Student: What is the target?

Tutor: It is TsaE, a bacterial protein that helps make the tRNA modification threonylcarbamoyladenosine. The site is a largely helical patch, from about Val88 to Glu101 and Pro115 to Arg121, mixing nonpolar and charged side chains. All the structures and binding changes here come from computation, not measurement.

Student: The target sequence is: MKLKQMLFSSPEQTKNFARKVAALLKPRDIVILRGELGAGKTLFVQGLAEGLGVSDPELVRSPTFTLIHEYQGKLPLFHFDFYRLENVQEALALGLDEYFEGEGVSVIEWGNKFPTVLPERAYVIELKVISEAVREIILSPNIREKLQC

The starting design, a 70-residue minibinder, is: MKRRMTRKERERARRMIKILRKVVKTEENEEARRLIEKNVALLEEAMDDADEFRRVKREFRIEIGEVARQ

Structure prediction before any mutation:
């Protein structure tokens, strides 16, 4: 099975795509963001926040130290970063089920770090650095199908 | 007098237990594995009582957080 690959050459294109993704999100949806440092994961979250109508989306910051930030748009947006978690016990201690089964949308930077804690329904979006200005976006089949691409 | 879970609550509970069982299969920390196994059993026993299920969940979160800090 082949994943749809897209190339983006600016931060604006990344945010535009994130706004499109936000438009299809419903309560209990989960978005896992994969990618190296500097690949644009937090920029993608800013675009999701913007698409969900969060008031100051430019203030979105990776919650690397606080682990979770919450924003209110048309749906609550729960922003996680698993980068600094050392073991699965730390992930379980966050009480993930309260977020995943609640009324909002979860976006998880580095969510693939502990795949066993993630529901199979989660969307996976990978951001790859191709060059200084160019990013490749790779989508899992379930979100690709919803975007009709 | 116990409050029974709704169908939606029971489905959520089953999904949580499924995740915990996945974690147990690969967990190498024996203290954590035993704690998770214990709490899966308690959660399954609490499926008839929404308040008890919530209480077991809360206690598990505290206990697993303590293990994580060791």
């Amino acid at each position: 099975m082949k994943l749809k690959q897209m190339l983006f050459s600016s931060p604006e294109q990344t945010k535009n795509f994130a706004r499109k993704v936000a438009a299809l999100l419903k309560p209990r949806d989960i978005v896992i963001l994969r990618g190296e440092l500097g690949a644009g994961k937090t920029l993608f979250v800013q675009g999701l926040a913007e698409g969900l109508g969060v008031s100051d989306p430019e203030l979105v910051r990776s919650p690397t130290f606080t682990l979770i930030h919450e924003y209110q748009g048309k749906l609550p947006l729960f922003h996680f970063d698993f980068y600094r978690l050392e073991n699965v016990q730390e992930a379980l201690a966050l009480g993930l089920d309260e977020y995943f089964e609640g009324e909002g949308v979860s976006v998880i930077e580095w969510g693939n770090k502990f795949p066993t804690v993630l529901p199979e329904r989660a969307y996976v979006i990978e951001l790859k650095v191709i060059s200084e200005a160019v990013r490749e976006i790779i989508l899992s089949p379930n979100i690709r199908e919803k975007l009709q691409c | 007098m116990k409050r029974r879970m709704t169908r939606k609550e029971r489905e959520r509970a089953r999904r949580m237990i499924k995740i915990l069982r996945k974690v147990v299969k690969t967990e190498e920390n024996e203290e954590a594995r035993r704690l998770i196994e214990k709490n899966v059993a308690l959660l399954e026993e609490a499926m008839d009582d929404a308040d008890e299920f919530r209480r077991v969940k809360r206690e598990f979160r505290i206990e697993i957080g303590e293990v994580a800090r060791q």

The first round is E27V. The binder's loop residue Glu27 hydrogen-bonds to the target's Gln89. How would the variant fare against the start?

Tutor: Likely far worse. The binder is modelled in another pose, with Val27 against the target's Phe65. Losing the hydrogen bond may loosen the original arrangement. The start remains the running best, on which each mutation is made until something beats it.

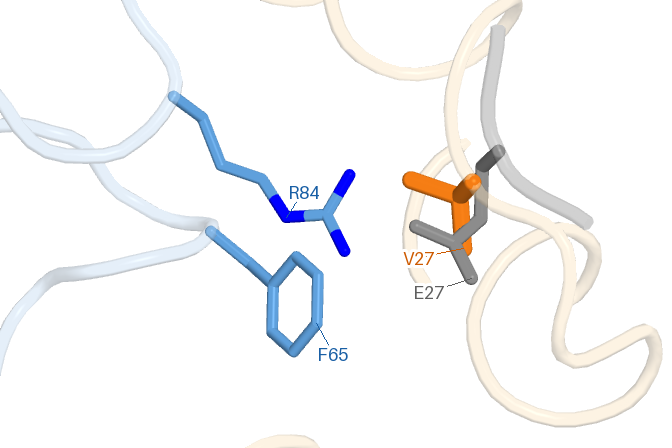
E27V near the target's Phe65 and Arg84, with the old binder overlaid on the new pose, the old side chain gray, the new one orange and target residues blue. Throughout, dashed lines are the polar contacts of just the one model drawn; a bond that most other predictions lack is treated as absent in the text.

Student: Ile64, in helix 3, rests against the target's Gln89, Leu92 and Ala93. What happens to binding with I64T?

Tutor: It likely falls steeply, and no reliable pose emerges. Threonine is smaller and more polar, so it probably covers that patch poorly.

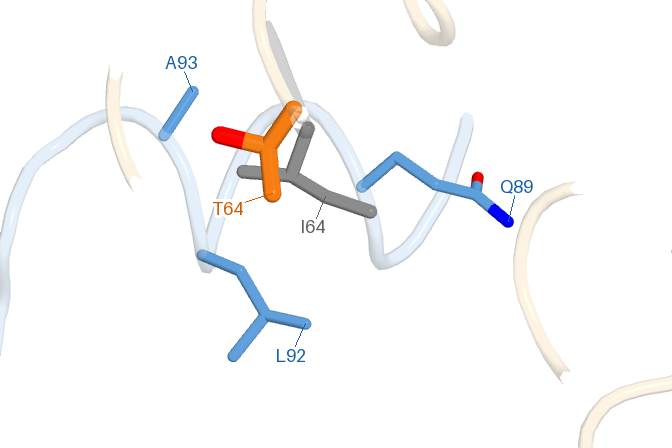
I64T overlaid on the earlier pose, beside the target's Gln89, Leu92 and Ala93.

Student: Glu11, in helix 1, has no lasting contact with the target. Tell me if E11G compromises binding.

Tutor: Yes, severely, in the prediction, and the binder's placement becomes uncertain. Contacts don't explain this, but glycine's flexibility may destabilize the helix.

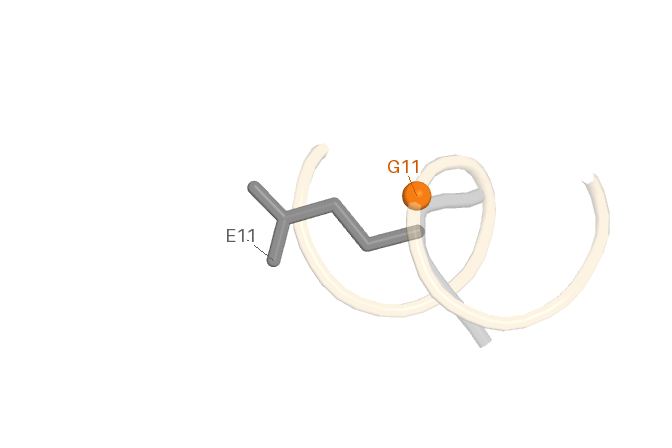
E11G overlaid on the earlier pose, with no target residue close enough to draw.

Student: Back to Ile64 and its contacts with the target's Gln89, Leu92 and Ala93. How would I64D compare with the running best?

Tutor: Likely far worse, with no dependable pose. Burying a charge against leucine and alanine is probably costly.

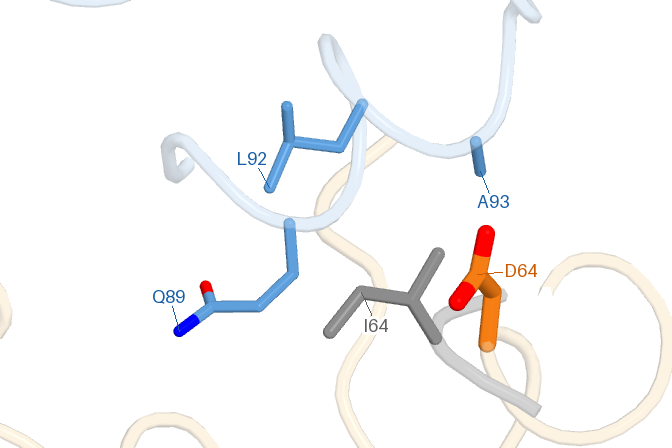
I64D overlaid on the earlier pose, beside the target's Gln89, Leu92 and Ala93.

Student: Lys22, in helix 1, lies against the target's Thr116 and hydrogen-bonds to its Leu118 backbone. What does K22A do to binding?

Tutor: It likely goes down. Ala22 keeps neither contact, and the binder's Ile19 loses the target's Pro119. Lysine's reach seems to secure this edge.

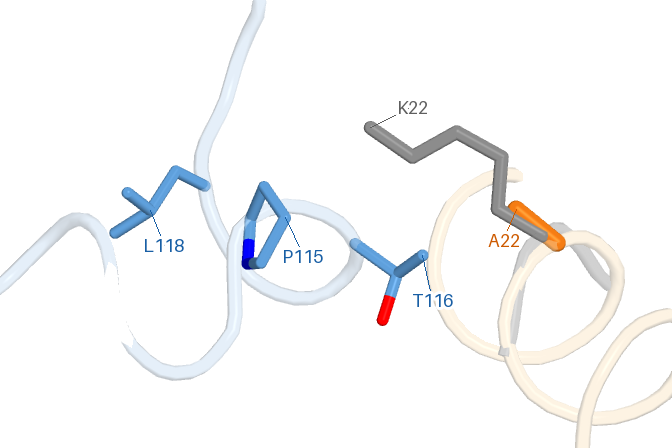
K22A with the target's Pro115, Thr116 and Leu118.

Student: Arg12, in helix 1, touches the target's Glu101 and hydrogen-bonds to its backbone, while sitting near the target's Arg28. Does R12A compromise binding?

Tutor: No, it is predicted to strengthen it. Ala12 still touches Glu101, and relief from repulsion by Arg28 plausibly outweighs the lost hydrogen bond. R12A joins the running best.

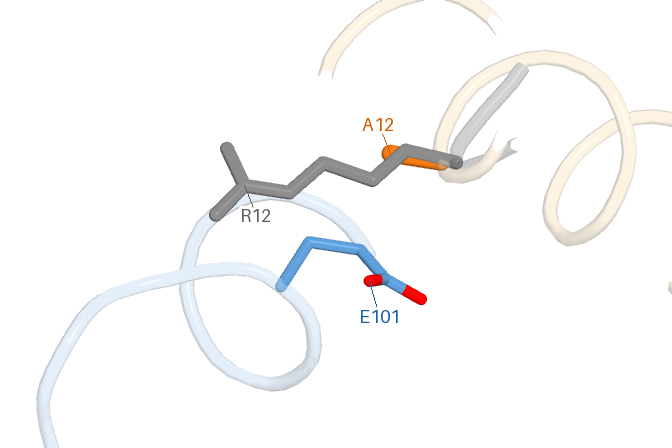
R12A with the target's Glu101.

Student: In helix 1, Arg15 forms a salt bridge with the target's Glu101, near its like-charged Arg121, and Leu20 contacts its Leu92. How would R15M with L20V fare?

Tutor: Likely far worse. The modelled binder relocates, with Met15 against the target's Gln89, Glu90 and Ala93, and Val20 grazing its Leu67. The lost bridge, the shorter side chain at 20, or both could be responsible.

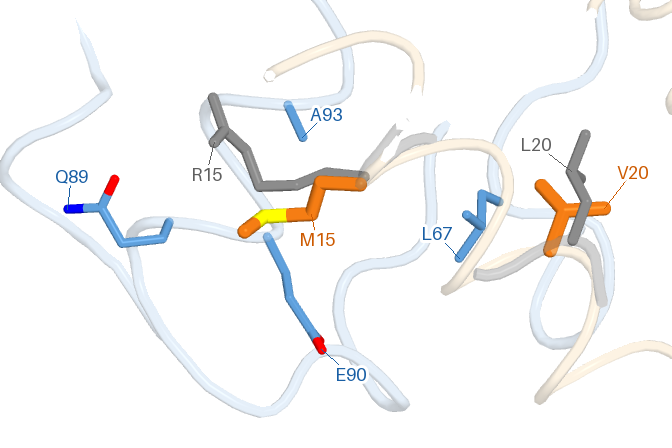
R15M and L20V near the target's Leu67, Gln89, Glu90 and Ala93, with the old binder overlaid on the new pose.

Student: Glu27 still hydrogen-bonds to the target's Gln89. What happens to binding with E27F?

Tutor: It likely drops sharply, leaving no trustworthy pose. The hydrogen bond is impossible, and the ring may be too bulky here.

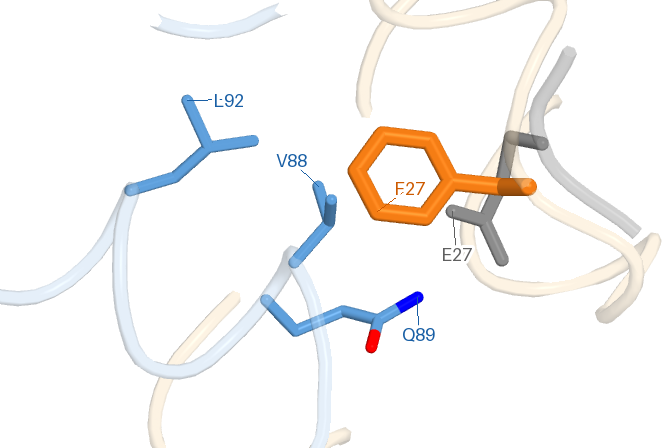
E27F overlaid on the earlier pose, beside the target's Val88, Gln89 and Leu92.

Student: Ile19, in helix 1, sits against the target's Val117 and Pro119. Tell me if I19D compromises binding when paired with E27S, which replaces that same partner of Gln89.

Tutor: Yes, predicted binding suffers heavily, and the pose is unresolved. Aspartate seems ill suited to those nonpolar neighbours, but this round cannot separate the two mutations.

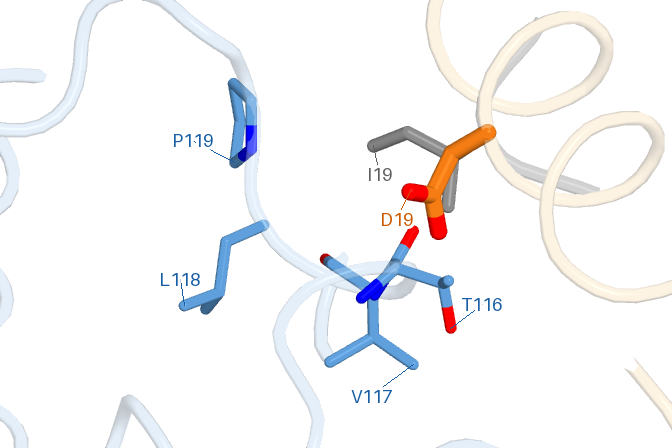
I19D, from the variant also carrying E27S, overlaid on the earlier pose beside the target's Thr116, Val117, Leu118 and Pro119.

Student: In helix 3, Ile62 makes no regular target contact and Gly65 just brushes the target's Ala93. How would I62E with G65A fare?

Tutor: Likely better, and both are carried forward. Glu62 stays clear of the target and Ala65 still only brushes Ala93, so contacts don't explain it. Alanine may steady the helix, or glutamate may suit an exposed position, but neither is tested alone.

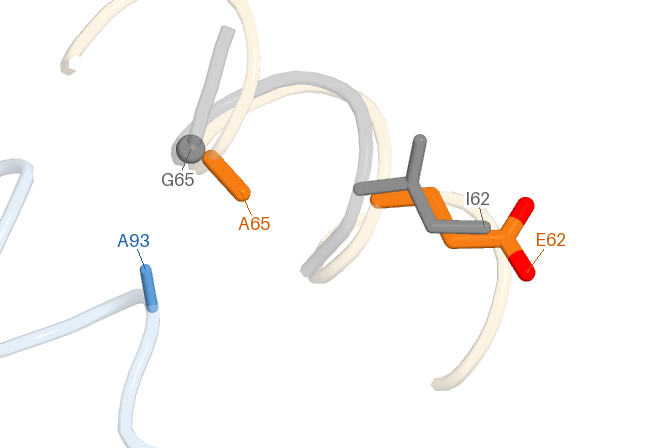
G65A and I62E with the target's Ala93.

Student: What happens to binding with I19L plus I64A? Ile19 meets the target's Val117 and Pro119, and Ile64 its Gln89, Leu92 and Ala93.

Tutor: It likely goes far down. The binder docks differently, with Leu19 on the target's Leu67, Leu85 and Glu90, and Ala64 on its Phe65 and Thr66, making a backbone hydrogen bond to its His69. Lost bulk at 64 would fit the earlier rounds, though Leu19 may contribute.

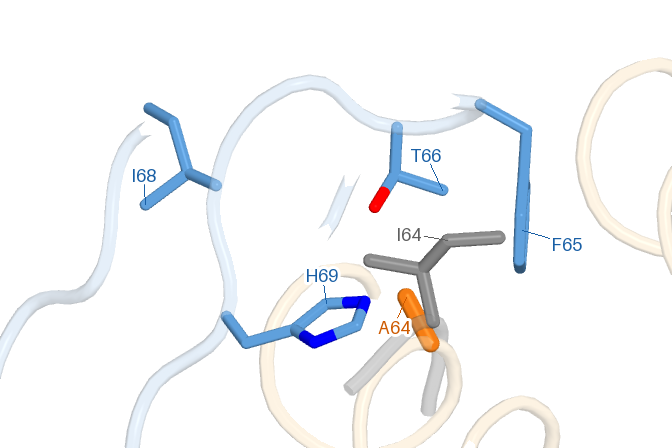
I64A, from the variant also carrying I19L, near the target's Phe65, Thr66, Ile68 and His69, with the old binder overlaid on the new pose.

Student: Arg15 bridges to the target's Glu101, close to its Arg121. Does R15A alone compromise binding?

Tutor: Yes, greatly, by prediction. The pose changes, putting Ala15 against the target's Ala93. Arginine apparently provides an anchor that a methyl group cannot replace.

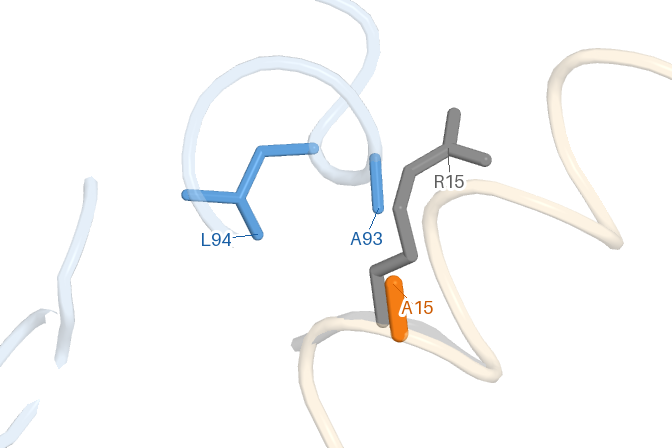
R15A near the target's Ala93 and Leu94, with the old binder overlaid on the new pose.

Student: The binder's Ala65 lightly touches the target's Ala93. How would A65E fare?

Tutor: Likely far worse, with no convincing placement. Glycine and alanine both fit, which suggests too little room for a longer, charged side chain.

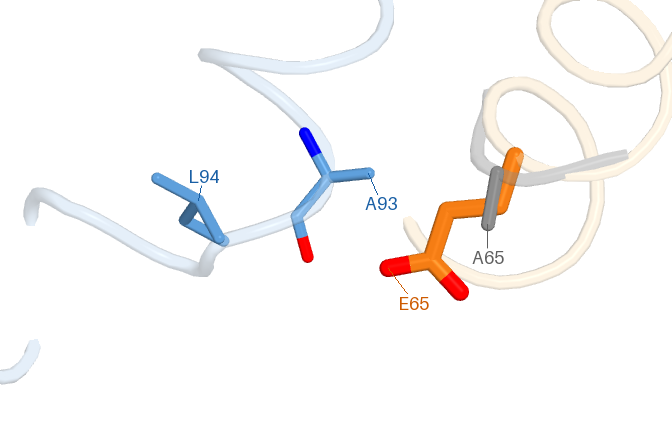
A65E overlaid on the earlier pose, beside the target's Ala93 and Leu94.

Student: What happens to binding with R15Y plus L20S? Arg15 pairs with the target's Glu101, and Leu20 leans on its Leu92.

Tutor: It likely stays about level, so the running best is unchanged. Tyr15 spreads across the target's Leu96, Asp97, Phe100, Glu101 and Pro119 and hydrogen-bonds to its Val117 backbone. Ser20 loses contact, while the binder's Phe60 settles against Leu92.

Elsewhere, the binder's Ile19 loses Pro119 and its Lys22 loses the bond to Leu118. Its Glu11 nears the like-charged Glu101, while its Lys8 leaves the like-charged Arg28. The ring's broad contact may offset the losses, supplying an anchor that alanine, and perhaps methionine, cannot.

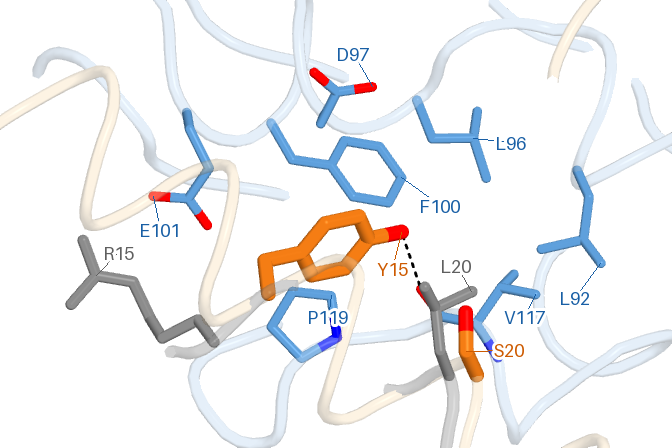
R15Y and L20S with the target's Leu92, Leu96, Asp97, Phe100, Glu101, Val117 and Pro119.

Student: Lys57, in helix 3, forms salt bridges with the target's Asp97 and Glu98. Tell me if K57Y compromises binding.

Tutor: Yes, the predicted loss is large. Tyr57 touches both acids but cannot balance their charge, which is the probable cause. The binder's Leu20 and Arg61 also lose the target's Leu92 and Ala93, respectively, and moving Lys8 away from the target's Arg28 does not compensate.

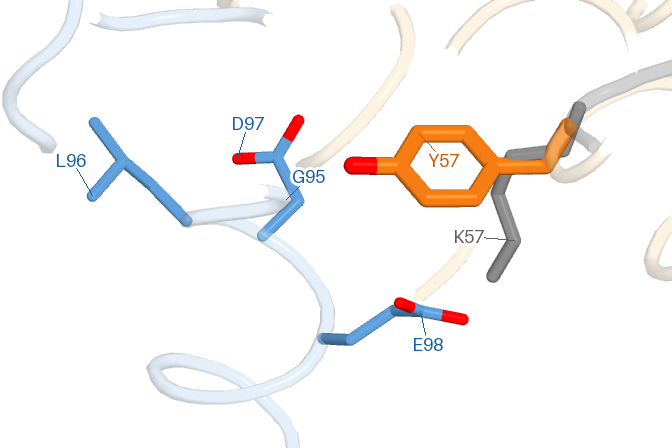
K57Y with the target's Gly95, Leu96, Asp97 and Glu98.

Student: Val23, in helix 1, nestles against the target's Val88 and Thr116. How would V23Y fare?

Tutor: Likely far worse, with no credible pose. The ring probably overfills the space.

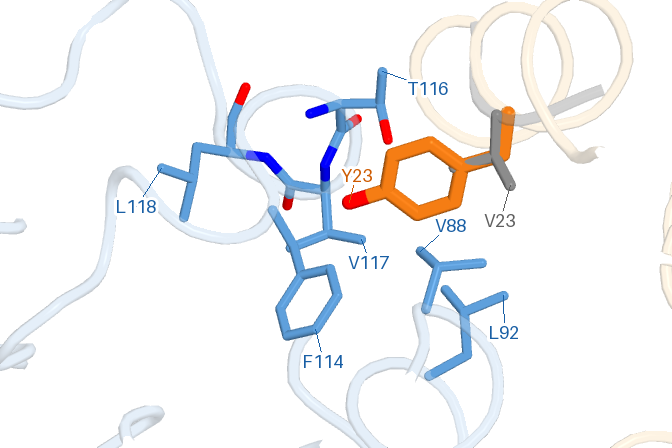
V23Y overlaid on the earlier pose, beside the target's Val88, Leu92, Phe114, Thr116, Val117 and Leu118.

Student: What happens to binding with V23I, at that same contact with Val88 and Thr116?

Tutor: It likely plunges too, and the pose is again uncertain. Isoleucine adds just one carbon, so the fit seems very tight.

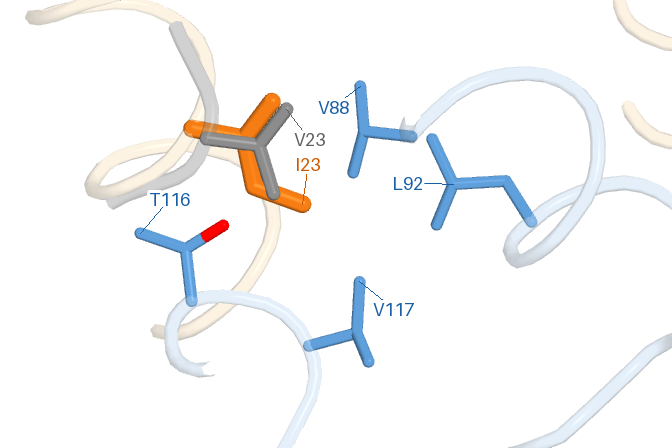
V23I with the target's Val88, Leu92, Thr116 and Val117.

Student: Glu27 hydrogen-bonds to the target's Gln89 in the running best. Does E27V compromise binding on this background?

Tutor: No, it is expected to strengthen it, and it is carried forward. Val27 now rests on the target's Val88, trading a hydrogen bond for a nonpolar contact. The same mutation fares far worse in the first round. Perhaps R12A, I62E and G65A between them hold the pose firmly enough for the trade to pay.

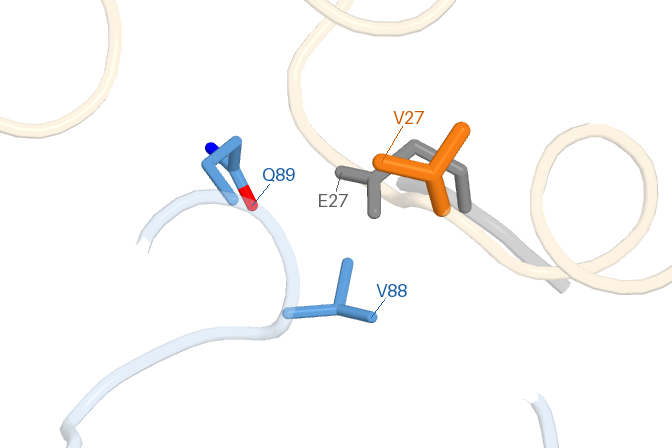
E27V with the target's Val88 and Gln89.

Student: Phe60, in helix 3, skims the target's Leu92. How would F60Y fare?

Tutor: Likely far worse. The pose shifts and Tyr60 meets the target's Thr66. The binder's Ala32, Ile36 and Lys57 lose their packing against the target's Gln89, Leu92 and Asp97, respectively. The added hydroxyl may be unwelcome in nonpolar surroundings.

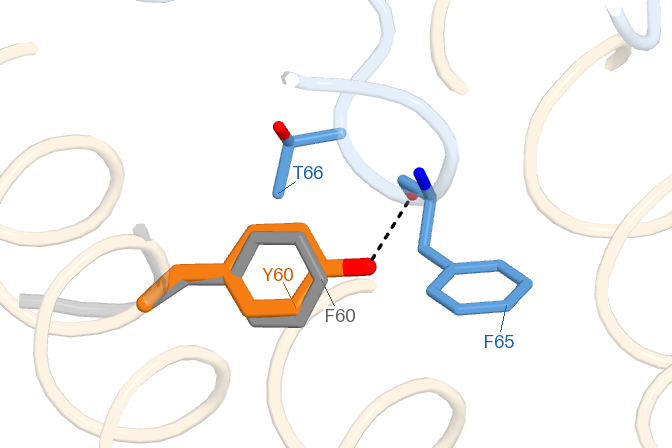
F60Y near the target's Phe65 and Thr66, with the old binder overlaid on the new pose.

Student: Which design is best overall?

Tutor: The one carrying R12A, E27V, I62E and G65A. It is predicted to bind far better than the start, with a confidently modelled interface.

Its sequence is: MKRRMTRKEREAARRMIKILRKVVKTVENEEARRLIEKNVALLEEAMDDADEFRRVKREFREEIAEVARQ

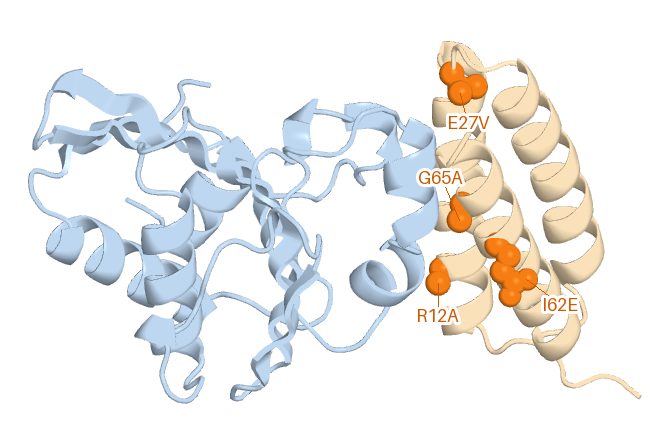
The whole final complex, with the target pale blue, the binder pale orange and side chains that differ from the start as orange spheres.

Student: So what does this target want from a binder?

Tutor: The predictions favor closely fitted nonpolar side chains over the target's Val88, Leu92, Ala93, Val117 and Pro119. The binder supplies Ile64, Val23, Ile19 and Leu20, though the last two are only changed alongside other mutations. Val27 adds to this patch, but is favored only with the other retained mutations present.

They also favor positive charge facing the target's acids: Lys57 at Asp97 and Glu98, Arg15 at Glu101, and the untested Arg61 at Glu98. Tyrosine at 15 breaks even when paired with Ser20. Lys22 is preferred for its reach to the target's Leu118 backbone, alanine at 12 near the target's Arg28, and Ala65 together with Glu62 in helix 3.

They disfavor extra bulk at 23, smaller polar residues at 64, glutamate at 65, tyrosine at 57 or 60, phenylalanine at 27, alanine at 15 or 22, and glycine at 11, even though that position lies away from the target.